Reading a minibinder interface through single substitutions

The target is the dinitrogenase iron-molybdenum cofactor biosynthesis domain-containing protein from Sulfurovaceae.

Target sequence: MTLIPVEEDQKTISGRFRKANSFAFLDEGQIFVQENPHKTSKSPEFFEYFNTLNIDRIYIKELGYKTFLKLLELGVEVYLVQEADRWNRIKPDSLLLLTMDNAKEYCSLGHHNKEARK

Starting binder sequence: GPASEKTILKLEQAAEKVASAVRAGRSTIEVASNRIDFLKTKLEDPDPEIRAAAERLVAELEAELRRQQ

Predicted starting complex, target first:
């Protein structure tokens, strides 16, 4: 299942992962959106919830390096969306797999520590 | 210790998730290579049990990649 953090309009890709308003879920051609029940939660509480969702990959616009490492530890593929504003307009060639080799280049640095941990 | 066992179980579960996805064609060789690179950072963990687990899991994933190529 693929998870995409989205804003309150349920269409715009969020610049936040853990504190996104909602999540779009894509599973074998099925699409549904749910409000994030943990948008104000601390990291451990959020990841307890996240682990129940059985996510294989995420498409995101921004992510902190420590949060990337945590997702990688959980076996989640992390793709950076480089050219789309809306989740339904993501093109396959605009997705960049985040790896151990490139994550420090693309992950958020110099932001608030809370943002960098998402 | 108990904390080591929990960490090792998580590493094992994530490695099997990736290996299973590659075998089924749901994921790519690049994803598996990235998992190997992540596990290699654990080869220098201060905990010898975590080091041993990482060594085993790297070998298992490398064998899986050889089967896919």
């Amino acid at each position: 299942m693929t998870l995409i953090p989205v804003e309150e309009d349920q269409k715009t890709i969020s610049g936040r992962f853990r504190k996104a308003n909602s999540f779009a879920f894509l599973d074998e051609g099925q699409i549904f959106v749910q409000e994030n029940p943990h948008k104000t939660s601390k990291s451990p509480e959020f990841f307890e919830y996240f682990n129940t969702l059985n996510i294989d990959r995420i498409y995101i616009k921004e992510l902190g390096y420590k949060t990337f490492l945590k997702l990688l530890e959980l076996g989640v593929e992390v793709y950076l969306v480089q050219e789309a504003d809306r989740w339904n307009r993501i093109k396959p060639d605009s997705l960049l797999l985040l790896t151990m080799d490139n994550a420090k280049e693309y992950c958020s640095l110099g932001h608030h520590n809370k943002e960098a941990r998402k | 210790g108990p904390a080591s066992e929990k960490t090792i179980l998580k590493l094992e579960q994530a490695a099997e998730k990736v290996a299973s996805a590659v075998r089924a064609g749901r994921s790519t060789i690049e994803v598996a290579s990235n998992r190997i690179d992540f596990l290699k950072t654990k080869l220098e963990d201060p905990d010898p049990e975590i080091r041993a687990a990482a060594e085993r899991l790297v070998a298992e994933l490398e064998a899986e990649l050889r089967r896919q190529q």

All structures and effects on binding described here are computed predictions, not laboratory measurements.

With the starting design as the reference, what does K17L do in the binder's first helix?

Result: The modelled interface deteriorates. Binder Lys17 hydrogen-bonds to the backbone of target Ile55 and lies against Asp56 and Gly75, whereas leucine finds no lasting contact. It probably lacks the reach and polar tip this spot needs, and lysine stays.

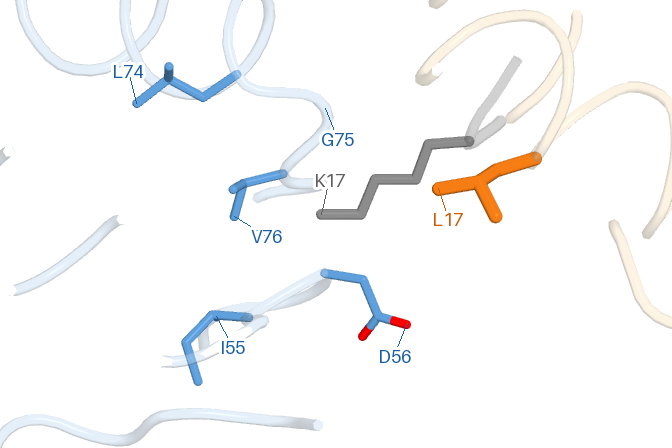
K17L, with the old side chain in gray, the new one in orange, and target residues including Ile55, Asp56 and Gly75 in blue. Each close-up shows one of several predicted models, with close polar atoms joined by dashes; only those that persist from model to model count as bonds in the text.

How does the first helix respond to A14M?

Result: The substitution is strongly disfavored by the calculation. Binder Ala14 only grazes target Glu73, Leu74 and Gly75, and with methionine the binder cannot be placed reliably. Crowding is a plausible cause, though there are no dependable new contacts to confirm it.

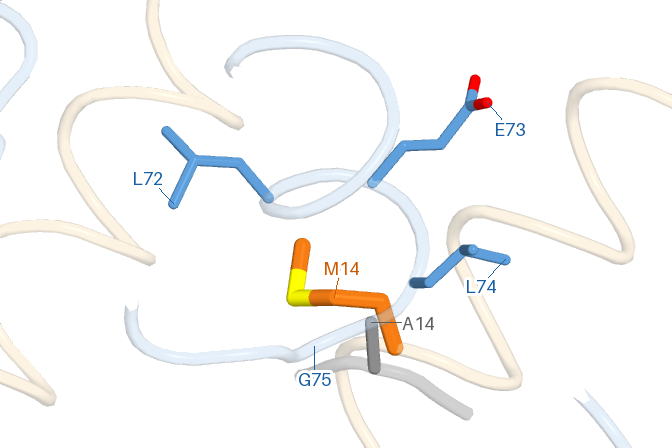
A14M beside target Leu72, Glu73, Leu74 and Gly75.

What about K10T, one helical turn earlier?

Result: The modelled interaction gets much stronger, and this variant becomes the reference. Binder Lys10 hardly reaches target Glu73, while Thr10 rests against Leu74. Binder Lys17 gains a hydrogen bond to the target's Gly75 backbone, and target Glu77 trades a hydrogen bond with binder Ser27 for a salt bridge with binder Arg35. A compact side chain may let the helix settle better.

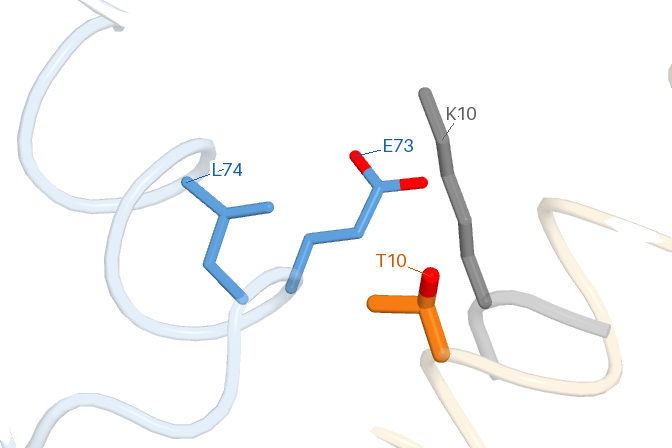
K10T with target Glu73 and Leu74.

What follows from A32L, in the binder's second helix?

Result: The modelled interface improves, so A32L joins K10T in the reference. Neither alanine nor leucine here keeps contact with the target. Elsewhere, binder Lys17 gains packing against target Asp56, and binder Ser27 recovers its bond to Glu77. Binder Thr10 leaves target Leu74, and binder Lys17 and Asn34 lose bonds to the target backbone at Gly75 and Leu98, respectively. These exchanges do not clearly explain the gain.

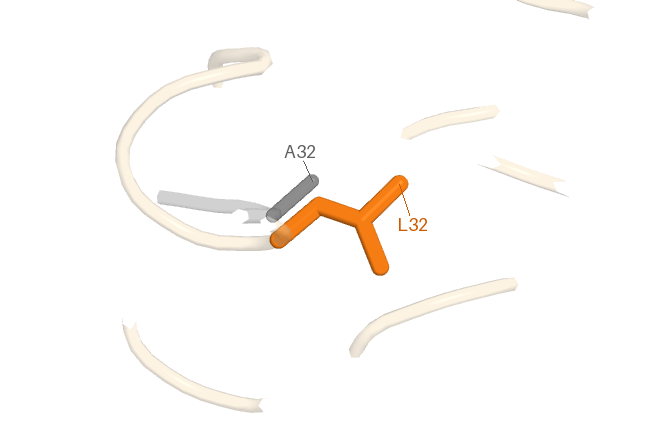
A32L, with no target residue near enough to draw.

Does S4T, near the binder's amino terminus, make a difference?

Result: The calculation is essentially indifferent. Neither side chain steadily engages the target, and the reference keeps Ser4.

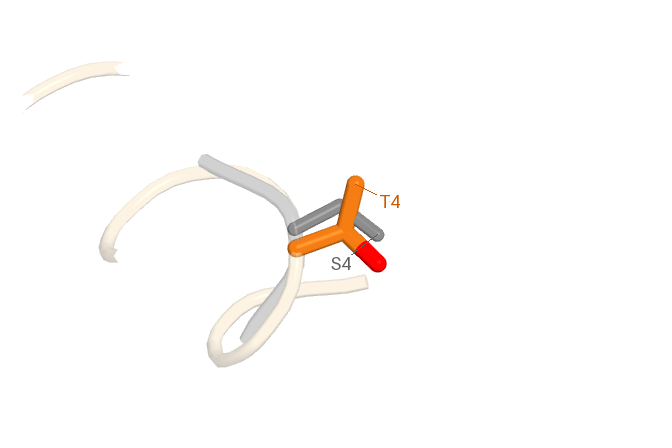
S4T, with no target residue within drawing range.

What happens when V31L lengthens a side chain on the second helix?

Result: The variant is about level by the score and is not kept. Both residues lie against target Glu77 and Leu97, so one extra carbon seems to fit. Other contacts shift, with binder Lys17 moving its hydrogen bond along the target backbone from Ile55 to Gly75.

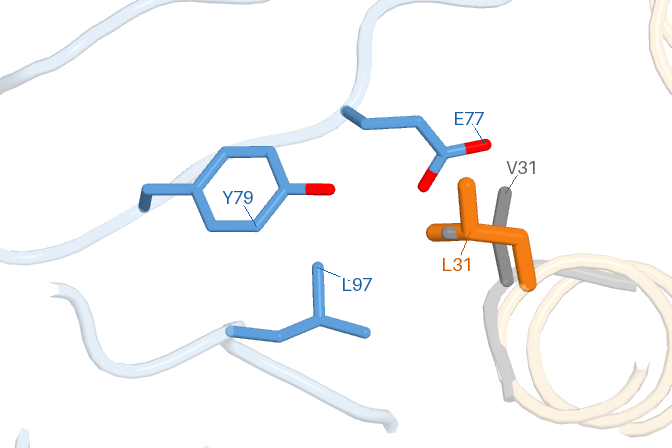
V31L near target Glu77, Tyr79 and Leu97.

How does D37P fare, farther along that helix?

Result: The modelled interaction hardly changes, and Asp37 stays. Proline preserves the packing against target Met100 and removes a negative charge near target Asp101, while binder Ala14 and Val18 gain contacts with target Leu74 and Gly75. Proline's tendency to strain helices may offset any benefit.

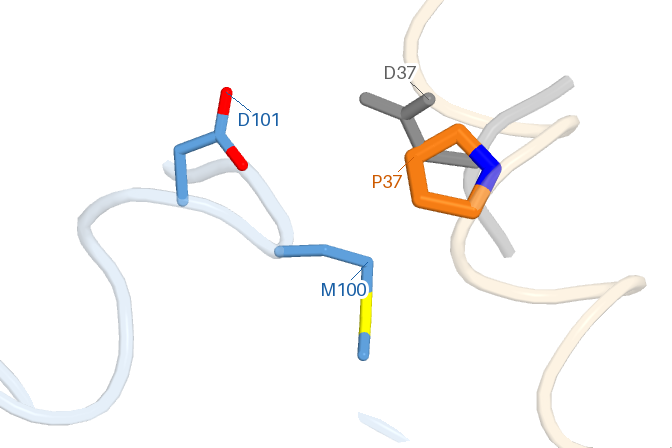
D37P with target Met100 and Asp101.

What does an aromatic ring do in the first helix, through K17Y?

Result: This step is computed to be highly unfavorable. Tyrosine touches and hydrogen-bonds to target Asp56, but gives up lysine's salt bridge with that residue, its bond to the Ile55 backbone and its packing on Gly75. Together with K17L, this suggests that the site prefers a long, flexible, positively charged side chain.

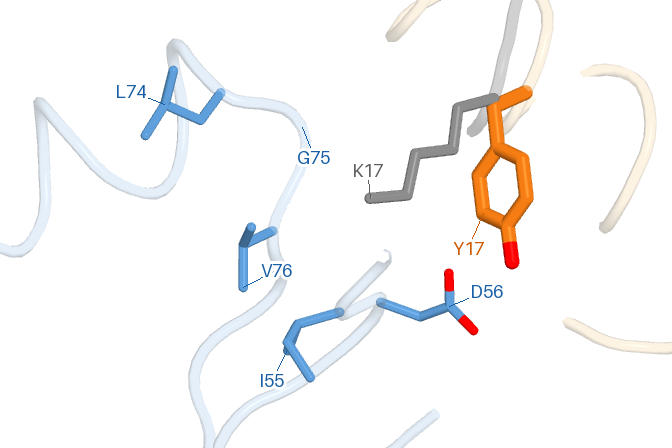
K17Y among target residues including Ile55, Asp56 and Gly75.

What comes of N34M, which replaces an amide on the second helix?

Result: The modelled interface deteriorates sharply. Binder Asn34 rests on target Thr99 and hydrogen-bonds to the backbone of Met100. Methionine keeps the Thr99 contact and adds target Leu72, but loses the bond. Extra hydrophobic contact apparently cannot replace that polar link.

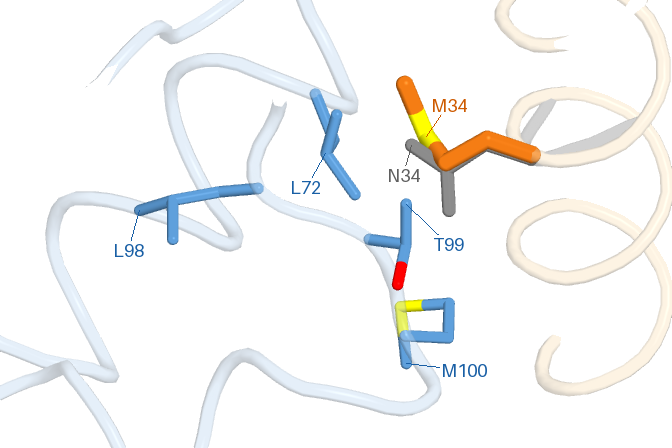
N34M with target Leu72, Leu98, Thr99 and Met100.

And R35Q, at the neighboring binder position?

Result: The calculation favors it, and it enters the reference. Glutamine hydrogen-bonds to the backbone of target Leu72, just as arginine does. Binder Ala14 and Val18 now meet target Leu74 and Gly75, and binder Asn34 regains its bond to the Leu98 backbone, although binder Lys17 loses its salt bridge to target Asp56. Removing arginine's bulk or charge may help both helices seat.

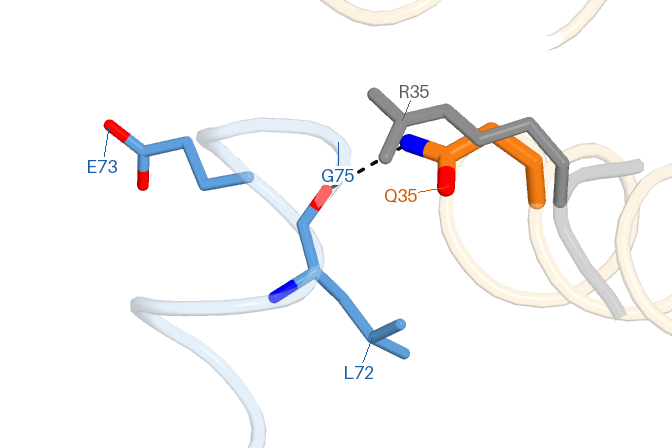
R35Q beside target Leu72, Glu73 and Gly75.

What if Q35M puts a nonpolar side chain there?

Result: The modelled interface is about as good as before, and Gln35 remains. Methionine loses the backbone bond and only brushes target Leu72 and Gly75, which suggests that this bond contributes little.

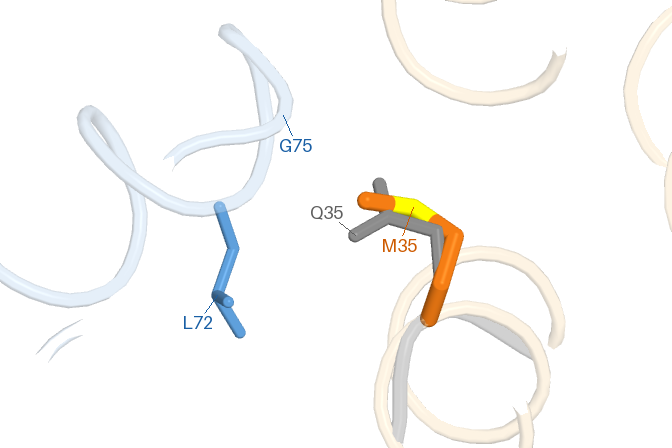
Q35M with target Leu72 and Gly75.

How does N34H compare with the reference?

Result: It is inferior by the score. Histidine keeps the bonds to the target backbone at Leu98 and Met100, still touches Thr99 and adds Leu72, while binder Lys17 loses contact with target Gly75. Both replacements for Asn34 are larger and reach Leu72, so size may matter alongside hydrogen bonding.

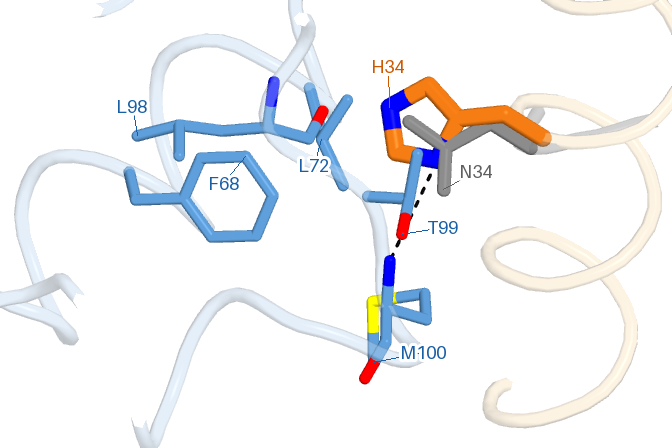
N34H among target residues including Leu72, Leu98, Thr99 and Met100.

What does histidine do one position later, in Q35H?

Result: The computed outcome is much the same, so the reference stands. His35 merely skims target Leu72 and Gly75, without glutamine's backbone bond, and binder Asn34 loses its bond to target Leu98. With three different residues performing alike, the gain from R35Q probably comes from removing arginine.

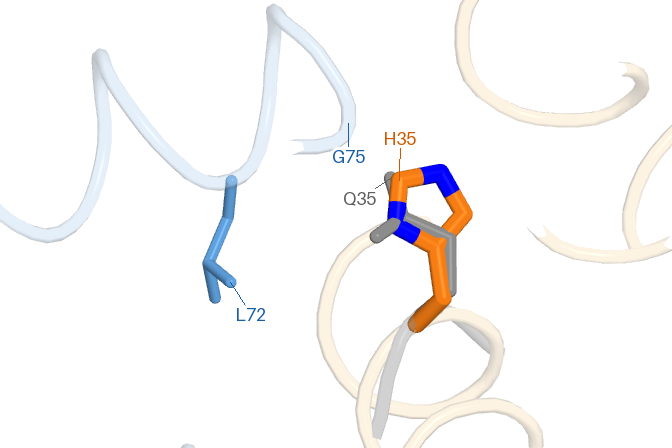
Q35H beside target Leu72 and Gly75.

Back on the first helix, what is the effect of T10I?

Result: The modelled interaction holds steady, and Thr10 is retained. Both residues pack against target Glu73. Threonine's hydroxyl therefore looks dispensable, and an uncharged, branched side chain shorter than lysine may be enough.

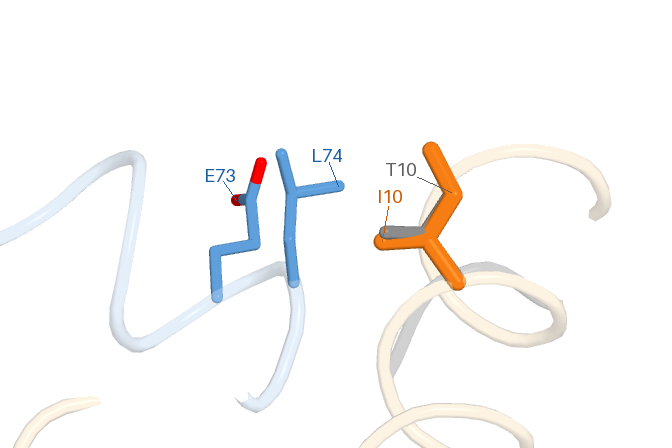
T10I with target Glu73 and Leu74.

Does R26Q matter, in the loop between the binder's first two helices?

Result: It is neither favored nor disfavored by the calculation, and Arg26 stays. Either residue makes only glancing contact with target Arg57, perhaps too little for repulsion between the arginines to count.

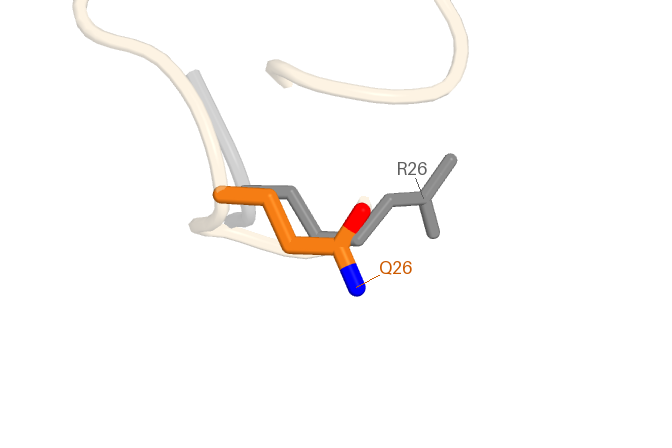
R26Q, with no target residue close enough to show.

How does the second helix take to V31W?

Result: The modelled interaction gets far weaker. Tryptophan keeps valine's contacts with target Glu77 and Leu97 and adds Leu72 and Val76. Binder Lys17 regains its salt bridge, but binder Val18 leaves target Gly75 and binder Asn34 loses its bond to Leu98. The large ring may wedge neighboring parts of the interface apart.

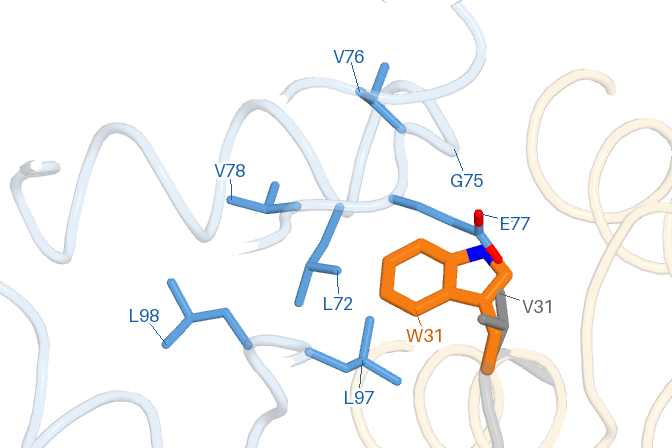
V31W among target residues including Leu72, Val76, Glu77 and Leu97.

What happens when F38M exchanges a ring for a flexible chain on the same helix?

Result: The two designs are comparable by the score, and Phe38 is kept. Methionine still covers target Leu72, Glu73 and Met100, but misses Leu69. Binder Leu11 and Lys42 replace Thr10 against target Glu73, and binder Asn34 reaches target Leu72. This largely hydrophobic patch seems to accept either shape.

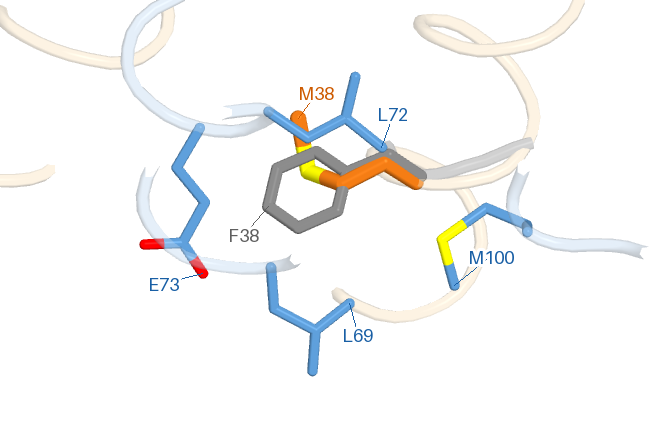
F38M with target Leu69, Leu72, Glu73 and Met100.

What about V31Y, which brings a ring bearing a hydroxyl?

Result: This step is heavily disfavored by the calculation. Tyrosine retains packing against target Glu77 and Leu97, adds Val76, and hydrogen-bonds to the backbone of Gly75, Val76 and Glu77. The added contacts do not explain the loss, but the similar outcome with tryptophan points to excess bulk.

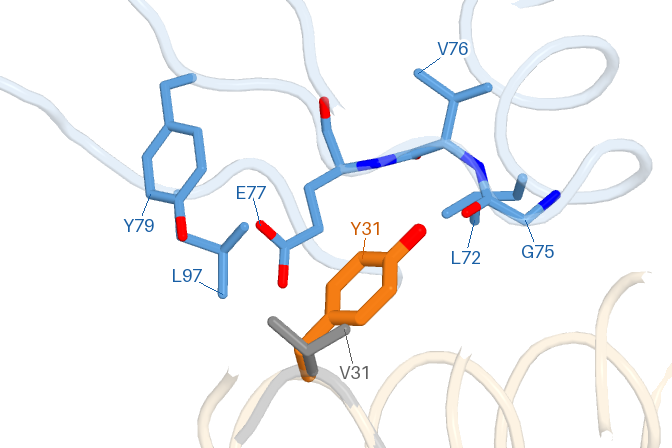
V31Y among target residues including Gly75, Val76, Glu77 and Leu97.

The best design overall carries K10T, A32L and R35Q. It is far superior to the start by the score, and its interface is predicted with confidence.

Final binder sequence: GPASEKTILTLEQAAEKVASAVRAGRSTIEVLSNQIDFLKTKLEDPDPEIRAAAERLVAELEAELRRQQ

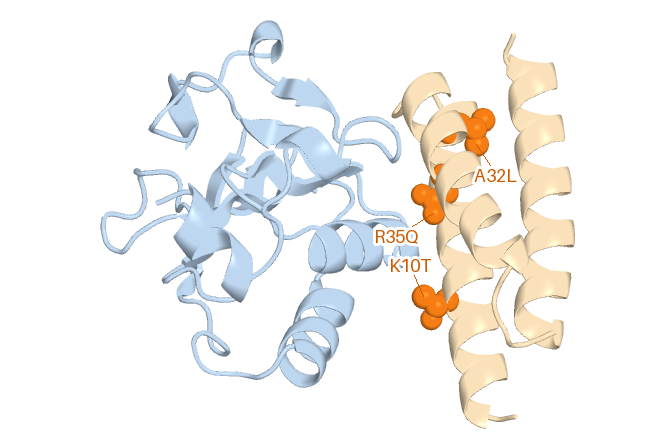
The whole final complex, with the target in pale blue, the binder in pale orange and the side chains that differ from the start as orange spheres.

The predictions favor a binder that lays two helices over target Leu72 to Glu77 and Leu97 to Met100, with polar side chains reaching the target's backbone. On the first helix, they prefer lysine at 17, facing target Ile55 and Asp56, a small alanine at 14, and threonine or isoleucine at 10. On the second, they prefer asparagine at 34 for the target backbone at Leu98 and Met100, valine or leucine at 31, and phenylalanine or methionine at 38. Glutamine, methionine and histidine serve about equally at 35, and leucine at 32 appears to help indirectly.

The calculations argue against lysine at binder position 10, methionine at 14, leucine or tyrosine at 17, large aromatic rings at 31, methionine or histidine at 34, and arginine at 35. On this surface, a side chain of suitable size appears to matter more than one that makes extra contacts.